# A minibinder against a fish interleukin

The target was an interleukin from the fish group Characiphysae, possibly a single domain of the protein. Its mostly helical binding site combined a patch of aromatic and aliphatic side chains with an adjoining surface rich in arginine.

Target sequence: MSGRRTEQHQYYMDFTPLFLYLVAVILRQARCNLPCTKETVEEVENLLENLPKMKVYDCKLYTPTVSDFTNCSKSMLECFVKETNVLSAEIKENLQKLRRMLGNLIRRMQDKRPPCPVCEVYKEEKAETFLKNLVETLQKMNSLSCSG

The starting design was a helical minibinder of 93 residues: MTEDEATELMDQLKGFIVAVKKDIKENPEKKEKHLFNIALIELAIKGMKEDFYDLVEENDDDDEDEKEKKIEKYDKDLDEAHKELLELKKLVQ

In silico complex, binder last:
């Protein structure tokens, strides 16, 4: 009996689970299985609806507009996430769920044409405008992921 | 997906990278095959970044410190896999 069989066993690892996983990944992309922004949109819309009931201390937030989406979409959304920390402190609400949901979207994204602007170049806006622009951005993402 | 399944998938990806690296060195003329396998590795890393972090978020028994520790572990493994992917791309050039 030779030692070749042991070495061949190691080199012929059964990668079937990995390839089945890859098929599942491919199928979810081919079916336009959106990284779903609908739940994230609903979360922001709920916050926006409740905003008048909150004591907002006239905070101003660097607010990207949807016009920056095409070339720097990841960096743009990262700026929204950064500014939600400021918003969270101002309205004294835990926005951890929203930040987690945005973080998951960001992991799936790429900037098409870096370098991208730093967040401080964006116009400062009220919380209402900030959240409305975030909704618009997420809705644009939703429309583009299924190649509609 | 379970944490055990995520660990197995990561181990399988590491093994597949090793196997592809060896095949590139032994059969450098088969560039189309190697580029296809490199694309599969890249796709696996992308899919795992989505699935593994969701796995951490879905665990209601973990507090935030435990979740951060698990995220750090997956980040380390996926960053290492990404570095290996870049090395494979250089070897095929």
């Amino acid at each position: 009996m030779s030692g070749r069989r042991t070495e061949q066993h190691q080199y012929y690892m059964d990668f079937t689970p990995l390839f089945l996983y890859l098929v599942a990944v491919i199928l979810r992309q081919a079916r336009c299985n959106l990284p779903c922004t609908k739940e994230t949109v609903e979360e922001v819309e709920n916050l926006l609806e409740n905003l008048p009931k909150m004591k907002v201390y006239d905070c101003k937030l660097y607010t990207p507009t949807v016009s920056d989406f095409t070339n720097c979409s990841k960096s743009m959304l990262e700026c929204f996430v950064k500014e939600t920390n400021v918003l969270s402190a101002e309205i004294k609400e835990n926005l951890q769920k929203l930040r987690r949901m945005l973080g998951n979207l960001i992991r799936r994204m790429q900037d098409k044409r870096p370098p991208c602007p730093v967040c401080e170049v964006y116009k400062e806006e009220k919380a209402e405008t900030f959240l409305k622009n975030l909704v618009e951005t997420l809705q644009k993402m939703n429309s583009l992921s299924c190649s509609g | 997906m379970t944490e055990d399944e995520a660990t197995e998938l990561m181990d399988q990806l590491k093994g597949f990278i090793v196997a592809v690296k060896k095949d590139i060195k032994e059969n450098p003329e088969k560039k189309e095959k190697h580029l296809f396998n490199i694309a599969l590795i890249e796709l696996a890393i992308k899919g795992m970044k989505e699935d593994f972090y969701d796995l951490v978020e879905e665990n209601d028994d973990d507090d935030e410190d435990e979740k951060e520790k698990k995220i750090e572990k997956y980040d380390k493994d996926l960053d290492e896999a990404h570095k290996e992917l870049l090395e494979l791309k250089k070897l095929v050039q």

Binder helices 1 and 2 covered the target's hydrophobic patch, around Phe15, Leu18, Tyr21 and Leu22, and helix 2 also reached its Arg28, Arg100, Arg107 and Arg108. All structures and binding effects were computed, not measured, and may be mistaken. Each variant was made from, and compared with, the best design so far, called the reference. Changed residues belong to the binder, and their contact partners to the target.

1. Leu9→Ala and Leu43→Lys altered two leucines, the first resting against target Tyr21 and the second against Leu22, Val25 and Ile26. Binding was evaluated for the pair, which was predicted to hurt it greatly. The variant could not be placed reliably on the target. Lost nonpolar surface or a charge in the hydrophobic patch may have been responsible.

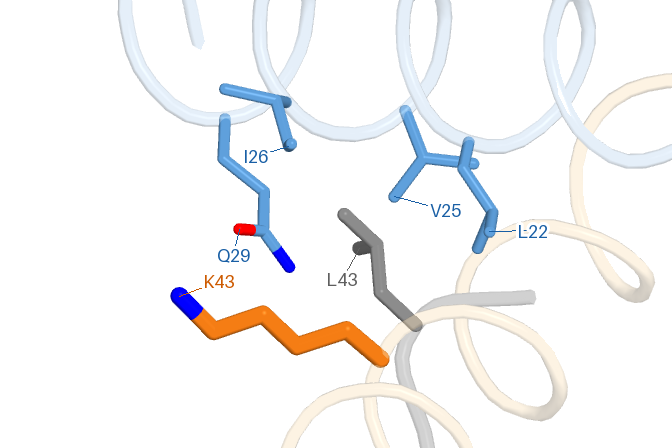
Leu43→Lys near target Leu22, Val25, Ile26 and Gln29, with the old side chain gray, the new one orange and target residues blue. These views use one predicted model apiece and draw its polar contacts as dashes; the text follows the consensus of the predictions, so the two can differ.

2. Glu68→Asp shortened a helix 3 side chain that had no lasting contact with the target. The bottom line was improved predicted binding, and this variant became the reference. Asp68 hydrogen-bonded to target Gln96 and formed a salt bridge with Arg100, while binder Glu64 gained contact with Gln96 and binder Asp75 with Arg107. Since the charge was unchanged, the benefit probably came from its placement.

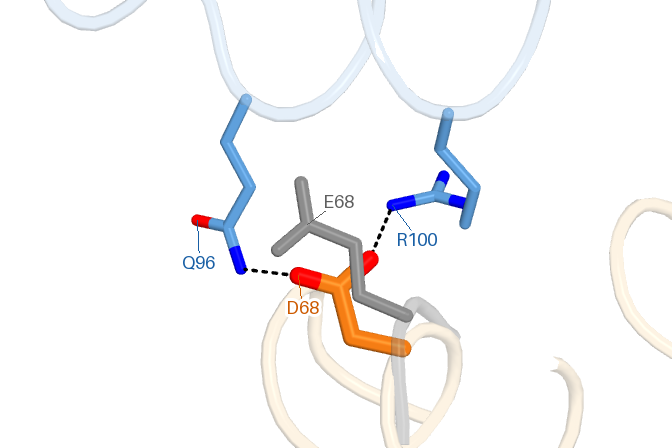
Glu68→Asp with target Gln96 and Arg100, the old binder laid onto the new pose.

3. Asp75→Asn neutralized a helix 3 residue that lay against target Arg107 in a salt bridge. For this variant, modelled binding improved, and the change was carried forward. Asn75 stayed against Arg107 and hydrogen-bonded to it. Elsewhere, binder Lys49 gained a backbone hydrogen bond to target Asn104 as binder Glu57 lost its own bond there. A neutral amide apparently sufficed, and the neighboring adjustments may have supplied the gain.

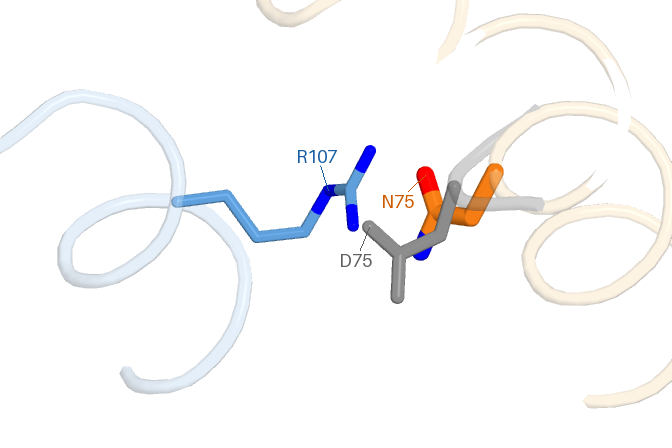
Asp75→Asn with target Arg107.

4. Tyr53→Ile replaced a helix 2 ring that touched target Arg100, Met101 and Asn104. As modelled, it appeared to impair binding severely. Ile53 reached only Asn104, and the backbone bond from binder Lys49 to that residue disappeared. The shorter, branched side chain probably could not span the surface the ring had covered.

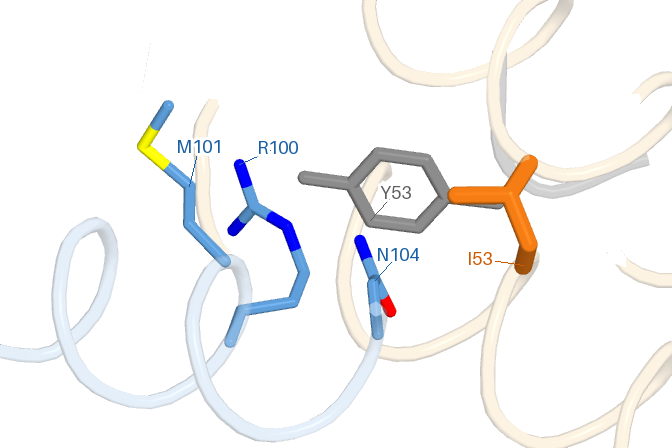
Tyr53→Ile with target Arg100, Met101 and Asn104.

5. The change was Gly15→Trp, where helix 1 only grazed target Phe15. The binder's predicted hold was neither tighter nor looser, and the reference stood. Trp15 lay against target Met13 and Phe15, but binder Ala19 lost its contact with Phe15, suggesting that one contact had been traded for another.

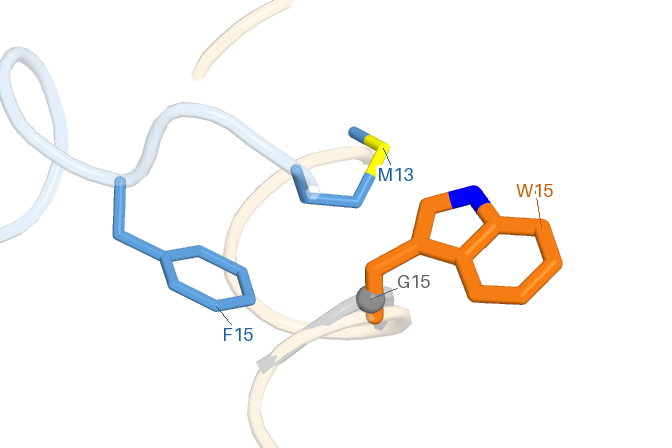
Gly15→Trp with target Met13 and Phe15.

6. Lys49→Tyr and Ile71→Thr came together. In helix 2, Lys49 had touched target Arg108 and bonded to Asn104 and the backbone of Arg107; in helix 3, Ile71 had touched Arg100. On evaluation, the pair was predicted to help binding, and both changes entered the reference. Tyr49 kept the backbone bond to Asn104 and lay against Arg107 and Arg108, while Thr71 stayed on Arg100. Binder Leu43 lost contact with target Leu22 and Val25. Removing a positive charge near arginines may have helped, as may the more polar threonine, but their contributions were not separated.

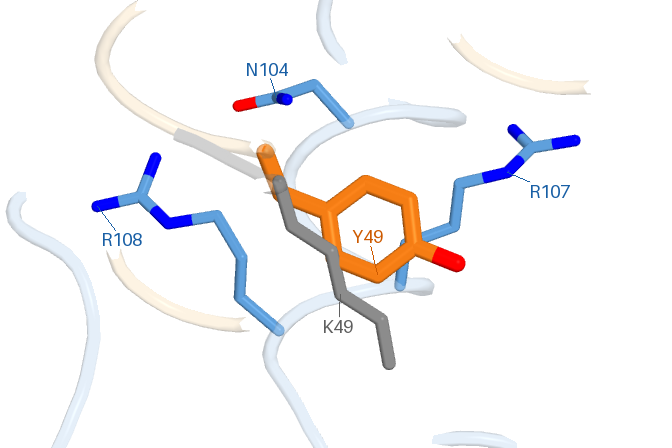
Lys49→Tyr with target Asn104, Arg107 and Arg108.

7. Leu40→Ile reshaped a helix 2 side chain that touched target Leu22. On balance, predicted binding was unaffected, and leucine was retained. Ile40 reached Phe19 as well as Leu22, so the patch seemed to accept either isomer without rewarding the added contact.

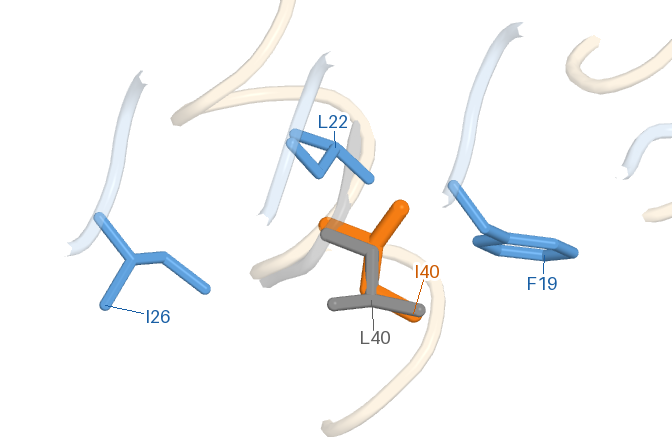
Leu40→Ile with target Phe19, Leu22 and Ile26.

8. Leu13→Ala trimmed a helix 1 residue that scarcely reached target Leu18, and Asp79→Leu replaced a helix 3 salt-bridge partner of Arg107. For this variant, computed binding deteriorated sharply. Ala13 remained marginal, Leu79 made no persistent contact, and binder Tyr49 lost its bond to target Asn104. The missing salt bridge was a plausible cause, although alanine might also have loosened the packing between the binder's helices.

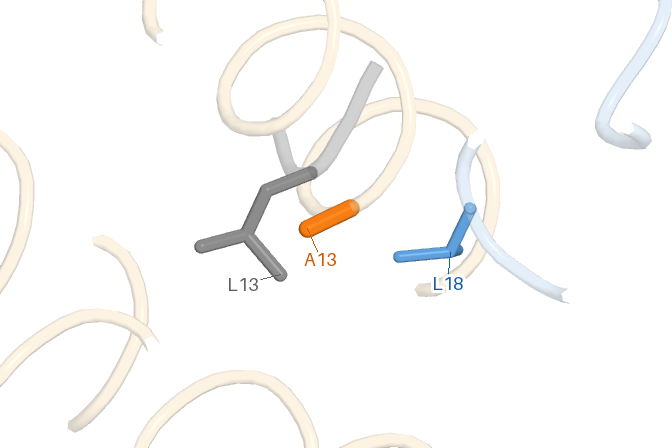
Leu13→Ala with target Leu18.

9. Tyr53→Ile was modelled again, now in a reference where the ring touched target Met101 and Asn104. It appeared to impair predicted binding greatly. Ile53 kept only Asn104, binder Tyr49 lost its backbone bond there, and binder Glu50 lost its salt bridge to Arg28. The same result in two backgrounds suggested that the ring helped to seat this stretch of helix 2.

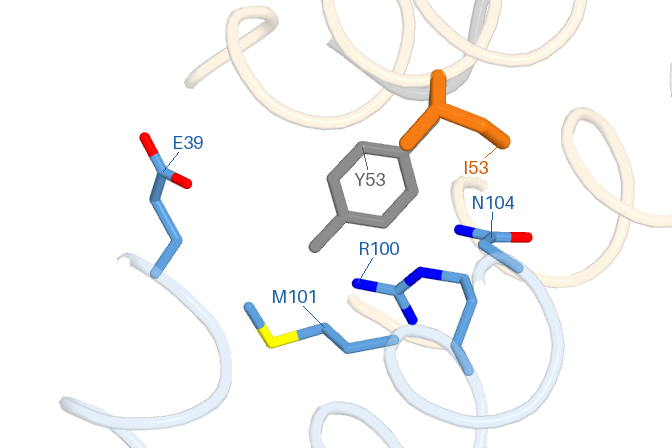
Tyr53→Ile with target Glu39, Arg100, Met101 and Asn104.

10. The change was Phe16→Tyr, in a helix 1 ring nestled against target Phe15, Leu18 and Phe19. The expected hold on the target stayed about the same, and the change was not kept. Tyr16 preserved these contacts and added target Tyr11. The shared aromatic ring probably did the work, with the hydroxyl merely tolerated.

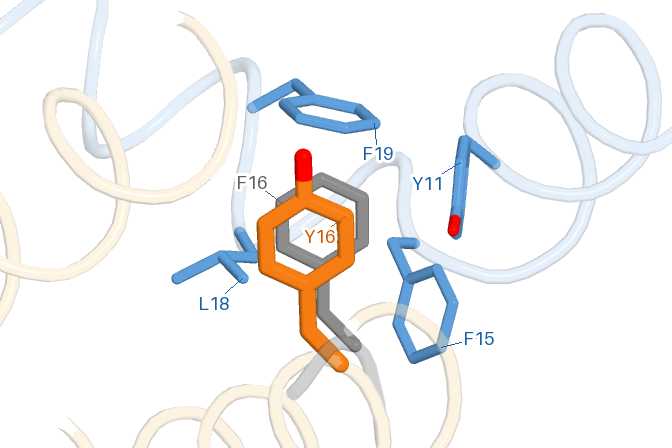
Phe16→Tyr with target Tyr11, Phe15, Leu18 and Phe19.

11. Tyr49→Lys and Glu50→Asn altered neighbors in helix 2. Tyr49 had engaged target Asn104, Arg107 and Arg108, and Glu50 had formed salt bridges with Arg28 and Arg108. Binding was evaluated for the combination, which was predicted to hurt it. Lys49 bonded to the backbone of Arg107 but not to Asn104, and Asn50 hydrogen-bonded to Arg108 with both salt bridges gone. Each change made the binder more positive beside a cluster of arginines, so either could have contributed.

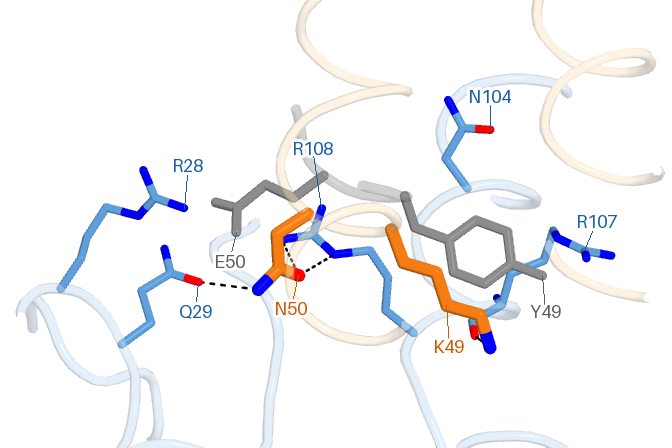
Glu50→Asn and Tyr49→Lys with target Arg28, Gln29, Asn104, Arg107 and Arg108.

12. Glu64→Gly removed the side chain of a helix 3 residue that touched target Gln96 and held Arg100 by a salt bridge and a backbone hydrogen bond. The bottom line was much poorer predicted binding. Gly64 had no stable partner, and binder Asp65 and Asp68 each lost an interaction with Gln96. Besides deleting a charge, flexible glycine may have unsettled this part of the helix.

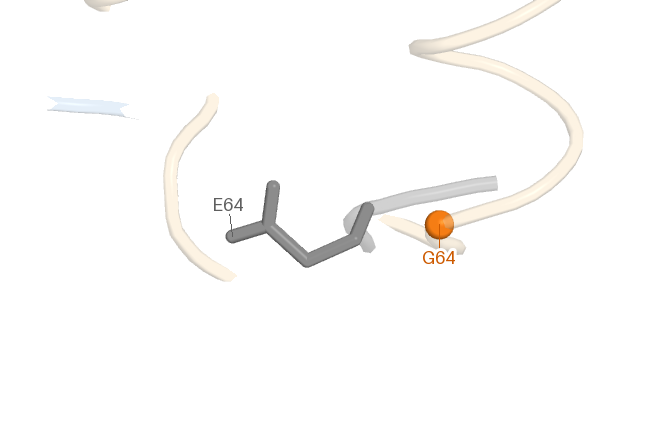
Glu64→Gly, the old binder laid onto the new pose, with no target residue near enough to be drawn.

13. Glu50→His and Asp79→Gln replaced two acids, the first paired with target Arg28 and Arg108 and the second with Arg107. For this variant, binding was expected to deteriorate greatly. His50 lay against Arg108 with a hydrogen bond, and Gln79 only brushed Arg107. Polar side chains apparently could not substitute for the salt bridges, though the cost of each change remained unknown.

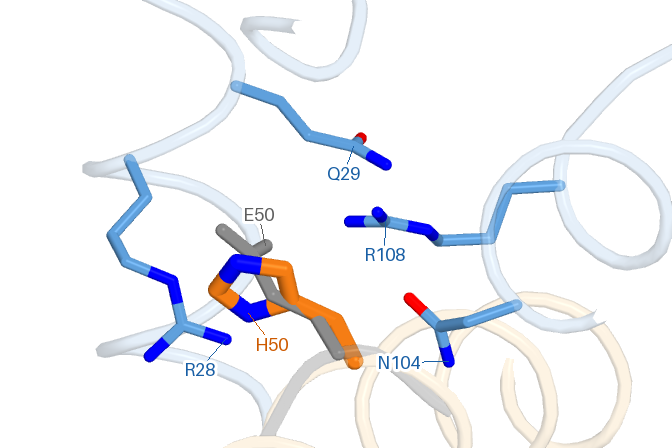
Glu50→His with target Arg28, Gln29, Asn104 and Arg108.

14. Glu64→Ile put a nonpolar side chain where glutamate had engaged target Gln96 and Arg100. In the model, it appeared to impair binding. Ile64 still touched Gln96 but made neither bond to Arg100. The penalty was smaller than with glycine, suggesting that a side chain helped here and an acidic one helped more.

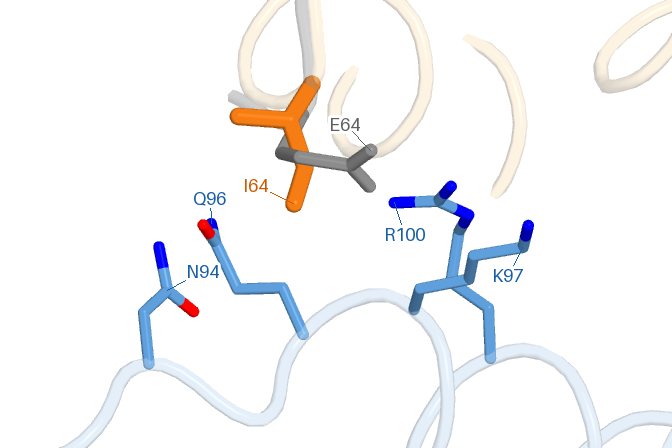
Glu64→Ile with target Asn94, Gln96, Lys97 and Arg100.

15. The change was Tyr49→Val, at a residue that lay against target Arg107 and Arg108 and bonded through its backbone to Asn104. The computed hold was neither tighter nor looser, and tyrosine stayed. Val49 gave up Arg107 but kept the other interactions. An uncharged residue with an intact backbone bond therefore seemed sufficient, even without a ring.

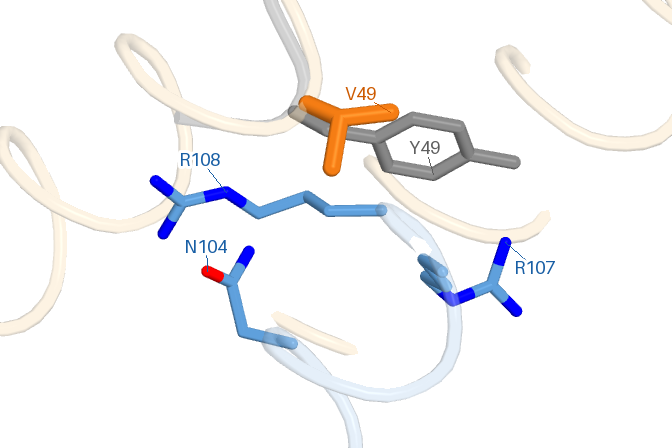
Tyr49→Val with target Asn104, Arg107 and Arg108.

The best design overall was variant 6, carrying Lys49→Tyr, Glu68→Asp, Ile71→Thr and Asp75→Asn. It was predicted to bind far better than the starting design, and its interface was modelled with confidence.

Final sequence: MTEDEATELMDQLKGFIVAVKKDIKENPEKKEKHLFNIALIELAIKGMYEDFYDLVEENDDDDEDEKDKKTEKYNKDLDEAHKELLELKKLVQ

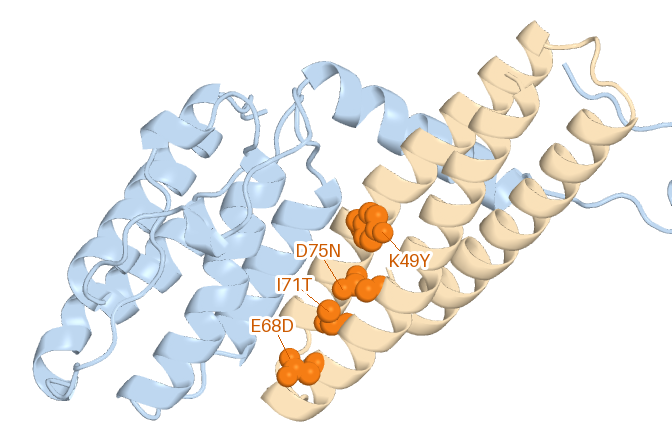
The final complex, with the target pale blue, the binder pale orange and the side chains that differ from the start as orange spheres.

At the hydrophobic patch, the predictions favored keeping nonpolar cover: an aromatic ring at binder position 16, leucine or isoleucine at 40, and the leucines at 9 and 43, which were tested only together. Extra contacts from positions 15, 16 and 40 brought no evident gain. Binder Gly47, Met48 and Asp51 hydrogen-bonded to target Tyr21 but were never varied.

All the predicted gains came from changes facing the arginine-rich surface. There the predictions favored glutamate at binder position 64 and aspartate at 68 for target Gln96 and Arg100, and tyrosine at 53 across Met101 and Asn104. Paired changes also supported acids at 50 and 79 and an uncharged residue at 49, accompanied by threonine at 71. Negative charge was not preferred everywhere, since asparagine surpassed aspartate at 75. The predictions argued against removing the other arginine-paired acids that were tested, adding positive charge beside them, or replacing the ring at 53 with isoleucine. They also disfavored every variant that lost the backbone bond from binder position 49 to target Asn104.